# Tuning a nanobody against a putative Se/S carrier protein

The target is a putative Se/S carrier protein-like domain-containing protein from Oscillospiraceae, or possibly one domain of it.

Target sequence: MKKTYIAMTSITYAYKAKTLFERNGIHCDVIRTPKNLGSGCGYSVAVRASSEQALALLDKHNIPHKSSYEI

Starting nanobody (VHH): QVQLVETGGGLVQAGGSLRLSCAASGNIFSIEAMGWFRQAPGKQRELVAAITSGGRTDYADSVKGRFTISRDNTKGSVYLQMNSLKPEDTAVYYCAAMKALYNNILRFYWGRGTQVTVSS

Backbone model:
Amino acid sequence: MKKTYIAMTSITYAYKAKTLFERNGIHCDVIRTPKNLGSGCGYSVAVRASSEQALALLDKHNIPHKSSYEI
Amino acid sequence: QVQLVETGGGLVQAGGSLRLSCAASGNIFSIEAMGWFRQAPGKQRELVAAITSGGRTDYADSVKGRFTISRDNTKGSVYLQMNSLKPEDTAVYYCAAMKALYNNILRFYWGRGTQVTVSS
């Protein structure tokens, strides 16, 4: 199963993203973005889906986000 | 374990104000953020306001300008000042605390909730 990390603009949007993914049957955790990756106080979501699927859902529902990468 | 207890809910007329308080106890070290969520009957729980340990705040669009979150880091307490209340604000309000676990996953701890009812 592919896994995608998506940096979020706020904790509010991270929680909204988690709710959206889980409503669509996609597992999602809110995580603290590691401090060595930049801003130090950011939040991300870890999503069990491809980046294409995850970003498409966020964009469809107008949830702003930052960078992502797929594992 | 973190225990959260909300107080300050009640019945108020539209246009009125309430102040919610939340006390955290137990293992409160390293709480990253605290906040308020609400849930009306038949609806999903939604974020109302959050405040990080560094003081950054975030609000749902529907409450911006009317609600103010504040935090006392020394007491592990969070407060929600709710002004200009509307019937649409009627819900159970839950205090939440967010702690980072050893794998950076945020674990959410929830209070039992306090009812806020706004009559027209």
């Amino acid at each position: 199963m592919k896994k995608t990390y998506i940096a979020m603009t706020s904790i509010t949007y991270a929680y909204k993203a988690k709710t959206l993914f889980e409503r669509n049957g996609i597992h999602c955790d809110v995580i603290r973005t590691p401090k060595n990756l930049g801003s130090g106080c950011g939040y991300s979501v870890a999503v069990r889906a491809s980046s294409e699927q995850a970003l498409a859902l966020l964009d469809k529902h107008n949830i702003p986000h930052k960078s992502s990468y797929e594992i | 374990q973190v225990q959260l207890v909300e107080t300050g809910g009640g019945l108020v007329q539209a246009g009125g104000s309430l102040r919610l308080s939340c006390a955290a106890s137990g293992n409160i070290f390293s709480i990253e953020a605290m906040g308020w969520f609400r849930q009306a009957p038949g609806k999903q729980r939604e974020l109302v306001a959050a405040i990080t340990s560094g003081g950054r705040t975030d609000y749902a669009d529907s409450v911006k300008g009317r609600f103010t979150i504040s935090r006392d880091n020394t007491k592990g307490s969070v407060y929600l000042q709710m002004n200009s209340l509307k019937p649409e604000d009627t819900a159970v309000y839950y205090c939440a605390a967010m702690k980072a676990l050893y794998n950076n996953i945020l674990r959410f701890y929830w209070g039992r909730g306090t009812q806020v009812t706004v009559s027209s």

The site on the target has a helical part (I11, T12, Y13, Y15, T19 and R23), a strand part (D29, V30, I31, R32 and Y43) and the loop residue S10. Numbering runs sequentially along each chain, without an antibody scheme.

All structures and effects on binding here are computed rather than measured, so they may be mistaken. Every substitution is in the nanobody, and each mutant is built on and compared with the baseline, the best design so far.

## 1. What do A33→L in CDR1 and N104→G in CDR3 do?

Result: Together they are expected to help greatly, and this mutant becomes the baseline.

The starting nanobody has no reliable placement on the target. Now L33 rests against target I11 and Y43, a plausible hydrophobic fit, and G104 forms a backbone-to-backbone hydrogen bond with target R32. Neither substitution can be credited alone.

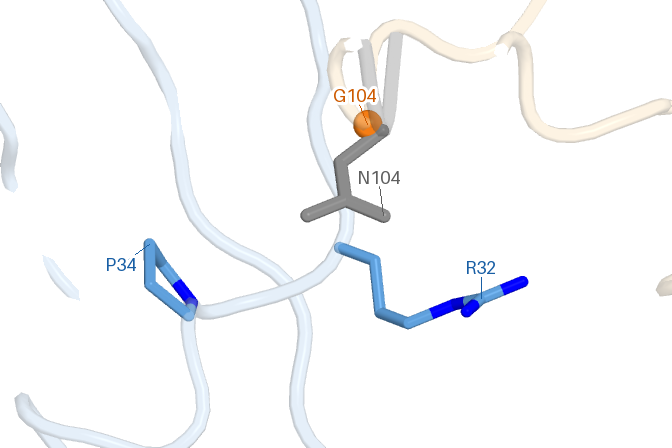
N104→G near target R32 and P34, with the old side chain in gray, the new in orange and target residues in blue. Throughout, dashed lines are the polar contacts of just the one model drawn; the text counts only contacts that most of the models share.

## 2. What about E32→D in CDR1 with T52→S in CDR2?

Result: The pair is expected to help, and both join the baseline.

Nanobody E32 forms a salt bridge with target R32, and also touches and hydrogen-bonds to target Y43. The shorter aspartate keeps only the salt bridge. Position 52 has no lasting contact either way, so the contacts don't explain the gain.

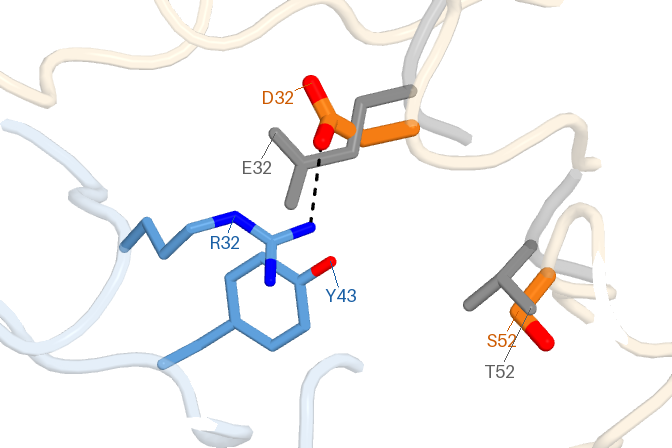
E32→D and T52→S, with target R32 and Y43.

## 3. How does I105→M in CDR3 fare?

Result: It is expected to hurt.

I105 lies against target D29 and I31, while methionine keeps only D29. Next door, nanobody L106 loses its backbone hydrogen bond to target V30. Isoleucine's branched shape suits an extended backbone and may hold this stretch against the target strand.

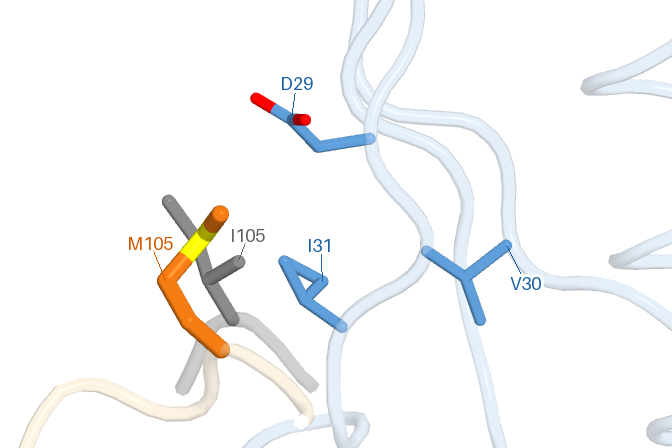
I105→M beside target D29, V30 and I31.

## 4. What happens with D58→Y in CDR2?

Result: This substitution is expected to hurt binding.

D58 sits against target I11 and T12 and hydrogen-bonds to both the side chain and backbone of T12. With tyrosine, the nanobody docks differently: Y58 meets target Y69 and bonds to the backbone of target E70. The ring probably cannot reproduce aspartate's compact polar fit.

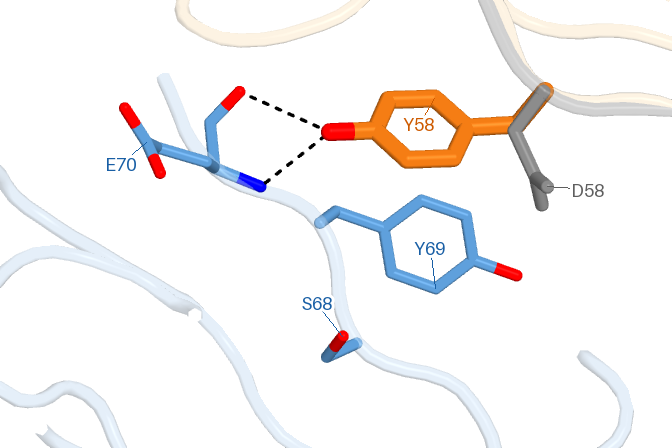
D58→Y near target S68, Y69 and E70, with the old binder overlaid on the new pose.

## 5. What do I105→G and F108→V do in CDR3?

Result: They are expected to hurt badly.

In the baseline, I105 covers target D29 and I31, and F108 leans on target Y15. The mutant has no dependable docking position, perhaps because so much hydrophobic surface is removed at once.

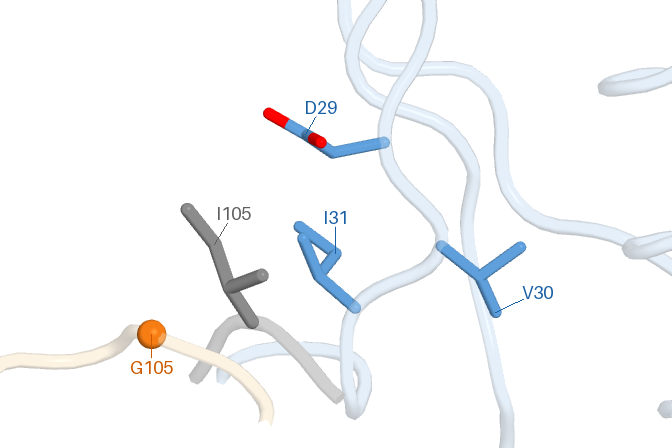
I105→G overlaid on the earlier pose, with target D29, V30 and I31.

## 6. What if D58→Y comes with I105→R?

Result: The combination is expected to hurt severely.

The nanobody can no longer be placed with confidence. Tyrosine replaces the aspartate that bonds to target T12, and arginine brings a charge where isoleucine meets target I31. Any attraction to nearby target D29 seems insufficient to compensate.

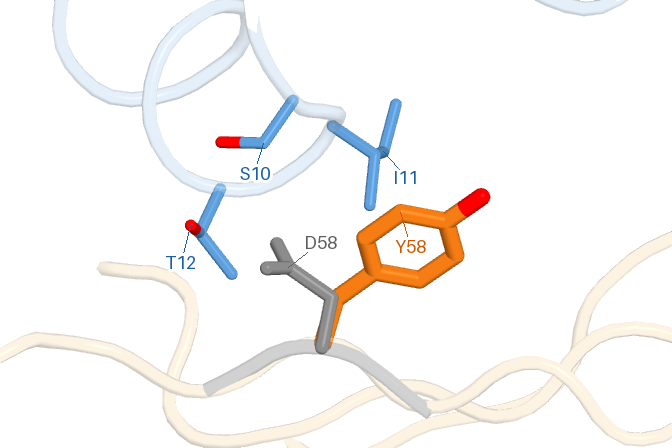
D58→Y overlaid on the earlier pose, with target S10, I11 and T12.

## 7. How does R56→L in CDR2 combine with I105→M?

Result: These two are expected to hurt a great deal.

Baseline R56 only grazes target C41, while I105 contacts target D29 and I31. No convincing complex emerges for the mutant. I105→M alone is milder, suggesting that leucine adds harm, though that faint contact hardly explains why.

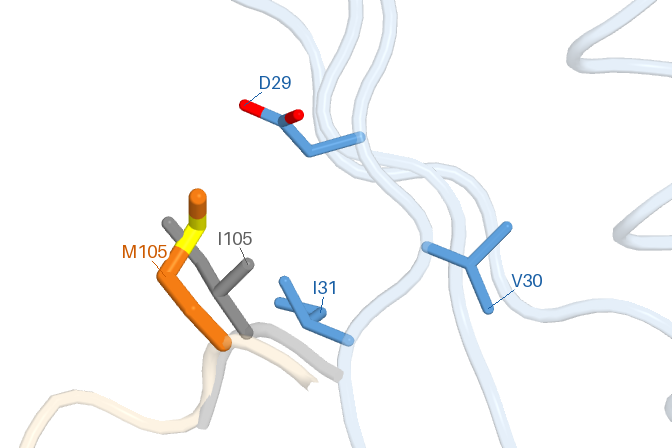
I105→M with target D29, V30 and I31.

## 8. And Y59→L in CDR2 with I105→M?

Result: This pairing is expected to hurt strongly.

Position 59 brushes target T12 before and after. M105 again gives up target I31, and the bond from L106 to target V30 disappears. Nanobody D58 gains hydrogen bonds to target S10 and the I11 backbone, apparently too little to make up the loss.

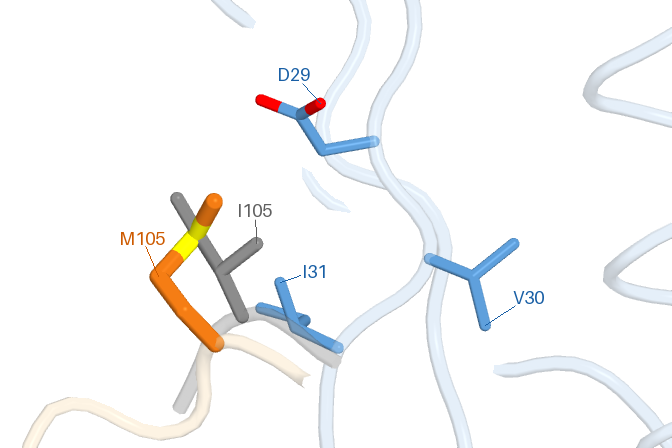
I105→M next to target D29, V30 and I31.

## 9. What comes of A50→V and Y59→V in CDR2?

Result: They are expected to hurt substantially.

V50 presses on target I11, which alanine hardly reaches, and position 59 still just skims target T12. However, D58 loses its packing and a hydrogen bond with T12. The substitutions may shift CDR2 enough to unseat that aspartate.

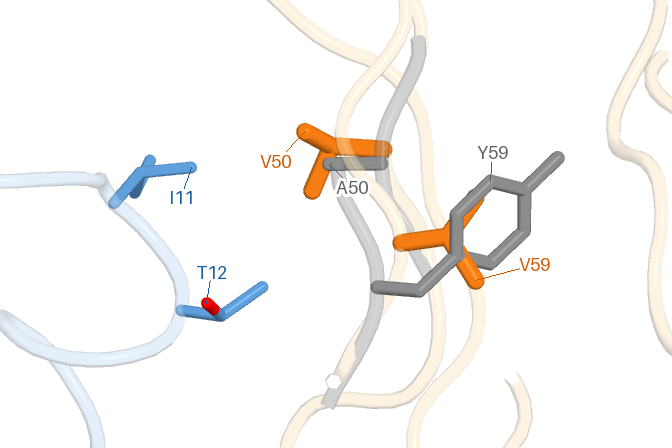
A50→V and Y59→V, with target I11 and T12.

## 10. What about I105→W and L106→Y in CDR3?

Result: The two aromatics are expected to hurt greatly.

Baseline I105 meets target D29 and I31, while L106 nestles against target V30 and Y43 and bonds to the V30 backbone. The mutant's placement is uncertain, possibly because large rings keep the two backbones apart.

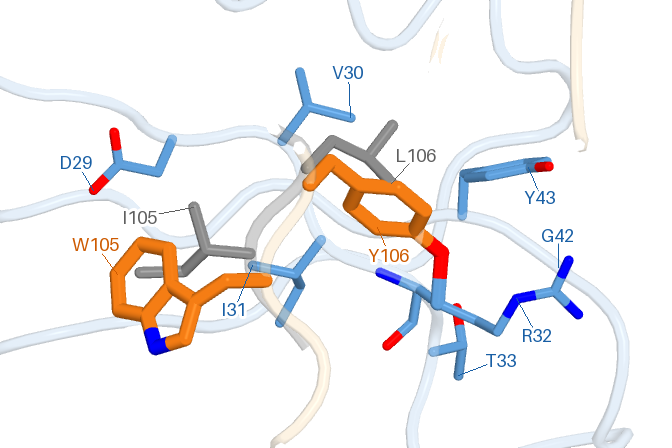
L106→Y and I105→W among target D29, V30, I31, R32 and Y43.

## 11. Does M34→I in CDR1 matter?

Result: It is expected to help, and the baseline now includes it.

Neither residue keeps in contact with the target, so there is no direct explanation. This position usually points into the nanobody's core, where isoleucine might steady the loop carrying D32 and L33.

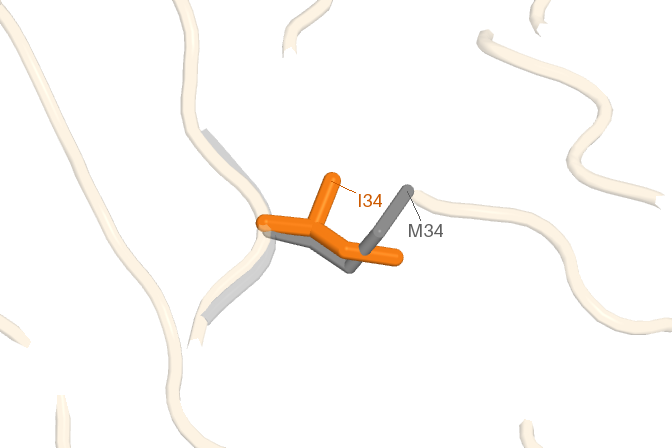
M34→I, with no target residue close enough to draw.

## 12. What happens on reverting with L33→A and G104→N?

Result: The reversal is expected to make little difference, and the baseline keeps L33 and G104.

Alanine loses target I11 and only grazes target Y43, but nanobody M98 now contacts I11, perhaps compensating. N104 keeps the backbone bond to target R32. With D32, S52 and I34 present, the first mutant's substitutions appear dispensable as a pair.

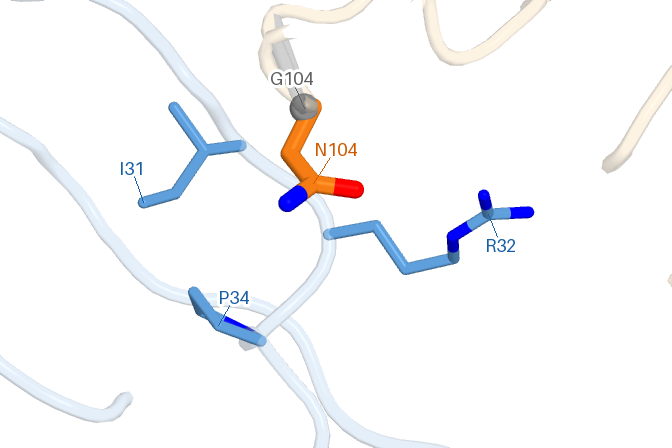
G104→N near target I31, R32 and P34.

## 13. What does R56→G do in CDR2?

Result: Predicted binding is about the same, so the baseline retains R56.

Neither arginine nor glycine holds a contact with the target here, which fits the side chain being expendable.

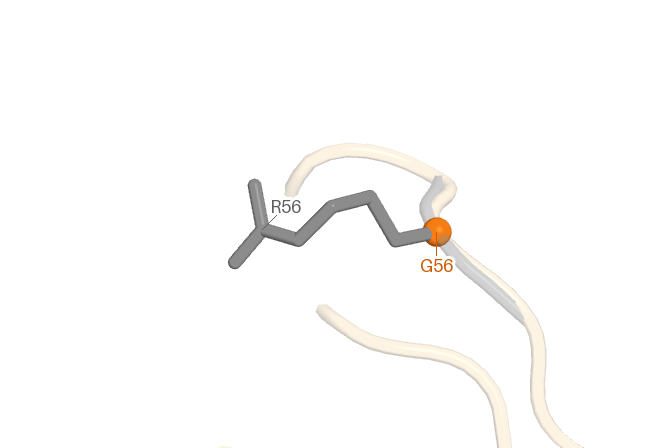
R56→G, with no target residue near enough to show.

## 14. How do G104→M and I105→L fare in CDR3?

Result: The pair is expected to hurt.

M104 keeps the backbone bond to target R32 and adds contact with target P34. But L105 leaves target D29 and scarcely reaches I31. Two hydrogen bonds to the target backbone also go, from L106 to V30 and from framework Q44 to T19. Shape may matter at 105, since leucine matches isoleucine in size.

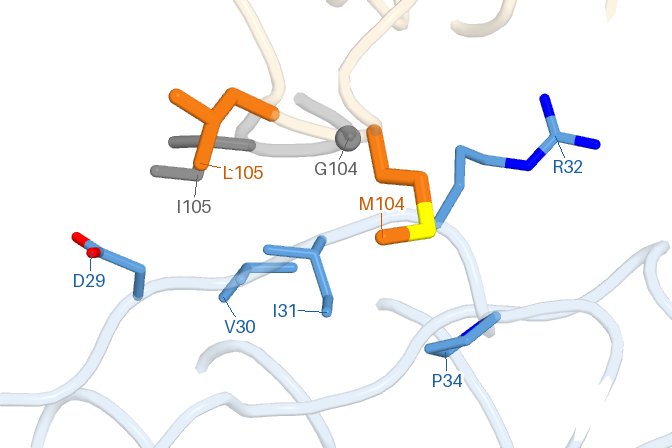
G104→M and I105→L, with target D29, V30, I31, R32 and P34.

## 15. What is the effect of D32→Y in CDR1?

Result: Tyrosine is expected to hurt badly.

The ring lies against target R32 and Y43, but the salt bridge to R32 is gone. Farther off, Q44 loses its bond to the target T19 backbone, and D58 its packing with target T12. Added surface seems a poor trade for the charge pair.

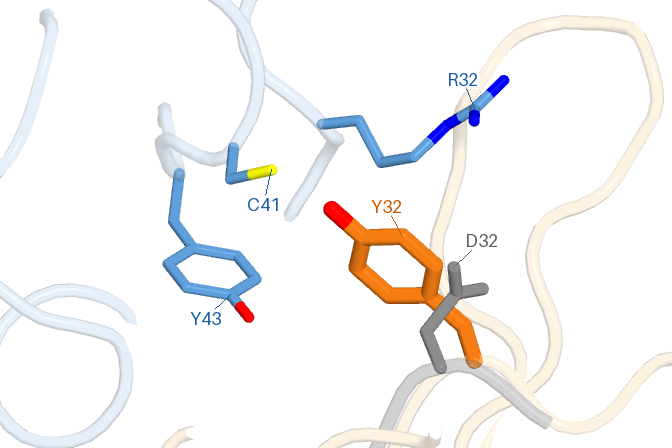
D32→Y near target R32, C41 and Y43.

## 16. And D32→W?

Result: This too is expected to hurt greatly.

Tryptophan likewise swaps the salt bridge for contact with target R32 and Y43, and Q44 again loses its bond to target T19. Both aromatic mutants suggest that the negative charge matters here.

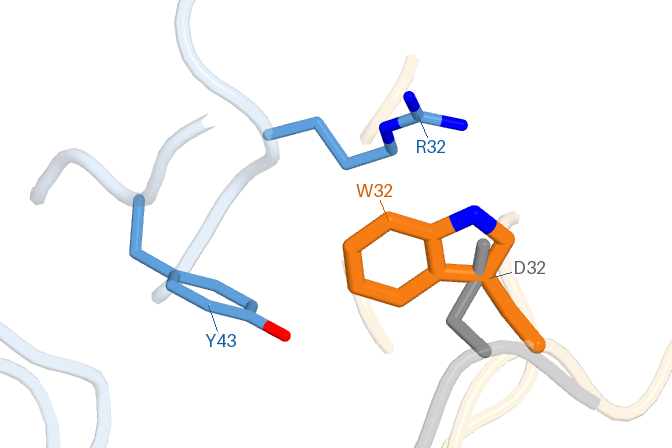
D32→W beside target R32 and Y43.

## 17. What does I105→F do in CDR3?

Result: Phenylalanine is expected to hurt severely.

It still contacts target D29 and I31, yet L106 loses its backbone bond to target V30. Q44 also loses its bond to target T19 and its packing with target R23. New hydrogen bonds from D58 to target S10 and from the Y59 backbone to target T12 don't appear to compensate. Hydrophobicity alone seems insufficient at 105.

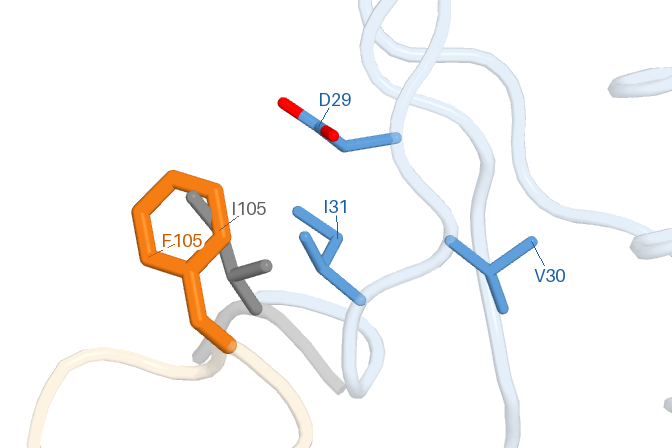
I105→F with target D29, V30 and I31.

## 18. What about A100→E with L106→Y in CDR3?

Result: Together they are expected to hurt a lot.

Baseline A100 touches target R32, and L106 fits against target V30 and Y43. Glutamate could in principle pair with that arginine, but no reliable complex is predicted. Crowding by tyrosine is one possible cause, though neither substitution is tested alone.

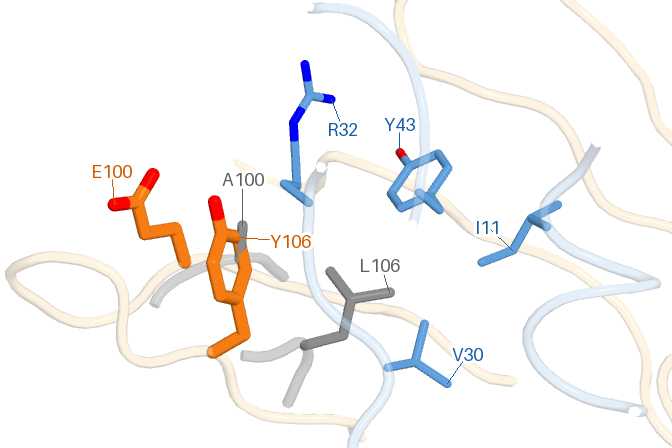
L106→Y and A100→E overlaid on the earlier pose, with target I11, V30, R32 and Y43.

## 19. How does D58→L in CDR2 fare?

Result: Leucine is expected to hurt greatly.

It resembles aspartate in shape, but its side chain cannot make D58's hydrogen bonds to target T12, and the nanobody finds no settled placement. As with tyrosine, the likely problem is losing the carboxylate.

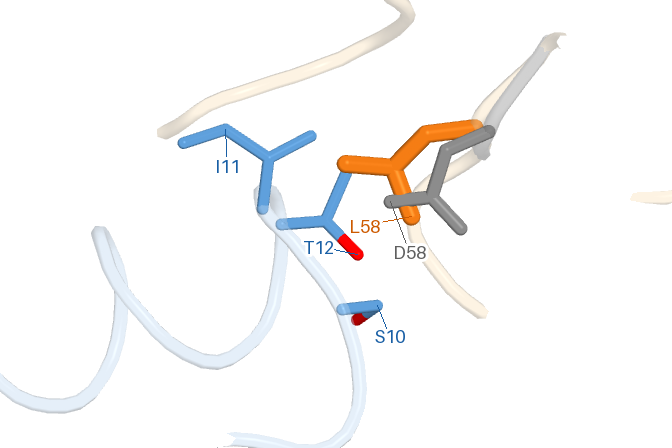
D58→L overlaid on the earlier pose, with target S10, I11 and T12.

## What this target wants from a binder

The best design is mutant 11, which carries E32→D, A33→L, M34→I, T52→S and N104→G. It has a confidently modelled interface and is predicted to bind far better than the start.

Final sequence: QVQLVETGGGLVQAGGSLRLSCAASGNIFSIDLIGWFRQAPGKQRELVAAISSGGRTDYADSVKGRFTISRDNTKGSVYLQMNSLKPEDTAVYYCAAMKALYNGILRFYWGRGTQVTVSS

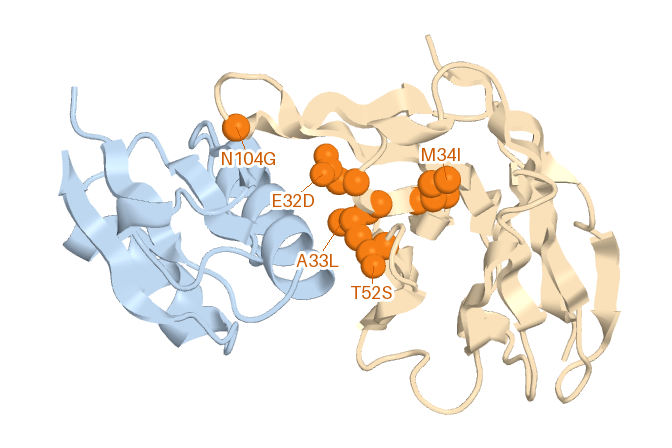
The whole final complex, with the target pale blue, the nanobody pale orange and side chains that differ from the start as orange spheres.

Along the target's strands, the predictions favor a CDR3 that pairs backbone to backbone, joining position 104 to target R32 and L106 to target V30. Between them, isoleucine is preferred at 105, against target D29 and I31. Every mutant that replaces it fares worse, losing either the V30 bond or a reliable placement.

The predictions also favor two acidic side chains on the nanobody: D32 for a salt bridge with target R32, and D58 for hydrogen bonds with target T12.

Hydrophobic contacts fill out the interface, with nanobody F37, L47 and F108 on target Y15, and L33 and L47 on target I11. Framework Q44 hydrogen-bonds to target T19 and R23, and framework D61 to target Y13, though neither is varied. There appears to be some freedom in the nanobody, since A33 with N104, or glycine at 56, does about as well.

The predictions argue against aromatics at 32, tyrosine or leucine at 58, and large rings at 105 or, less certainly, 106. Extra packing is not expected to pay when it costs the salt bridge or the key hydrogen bonds.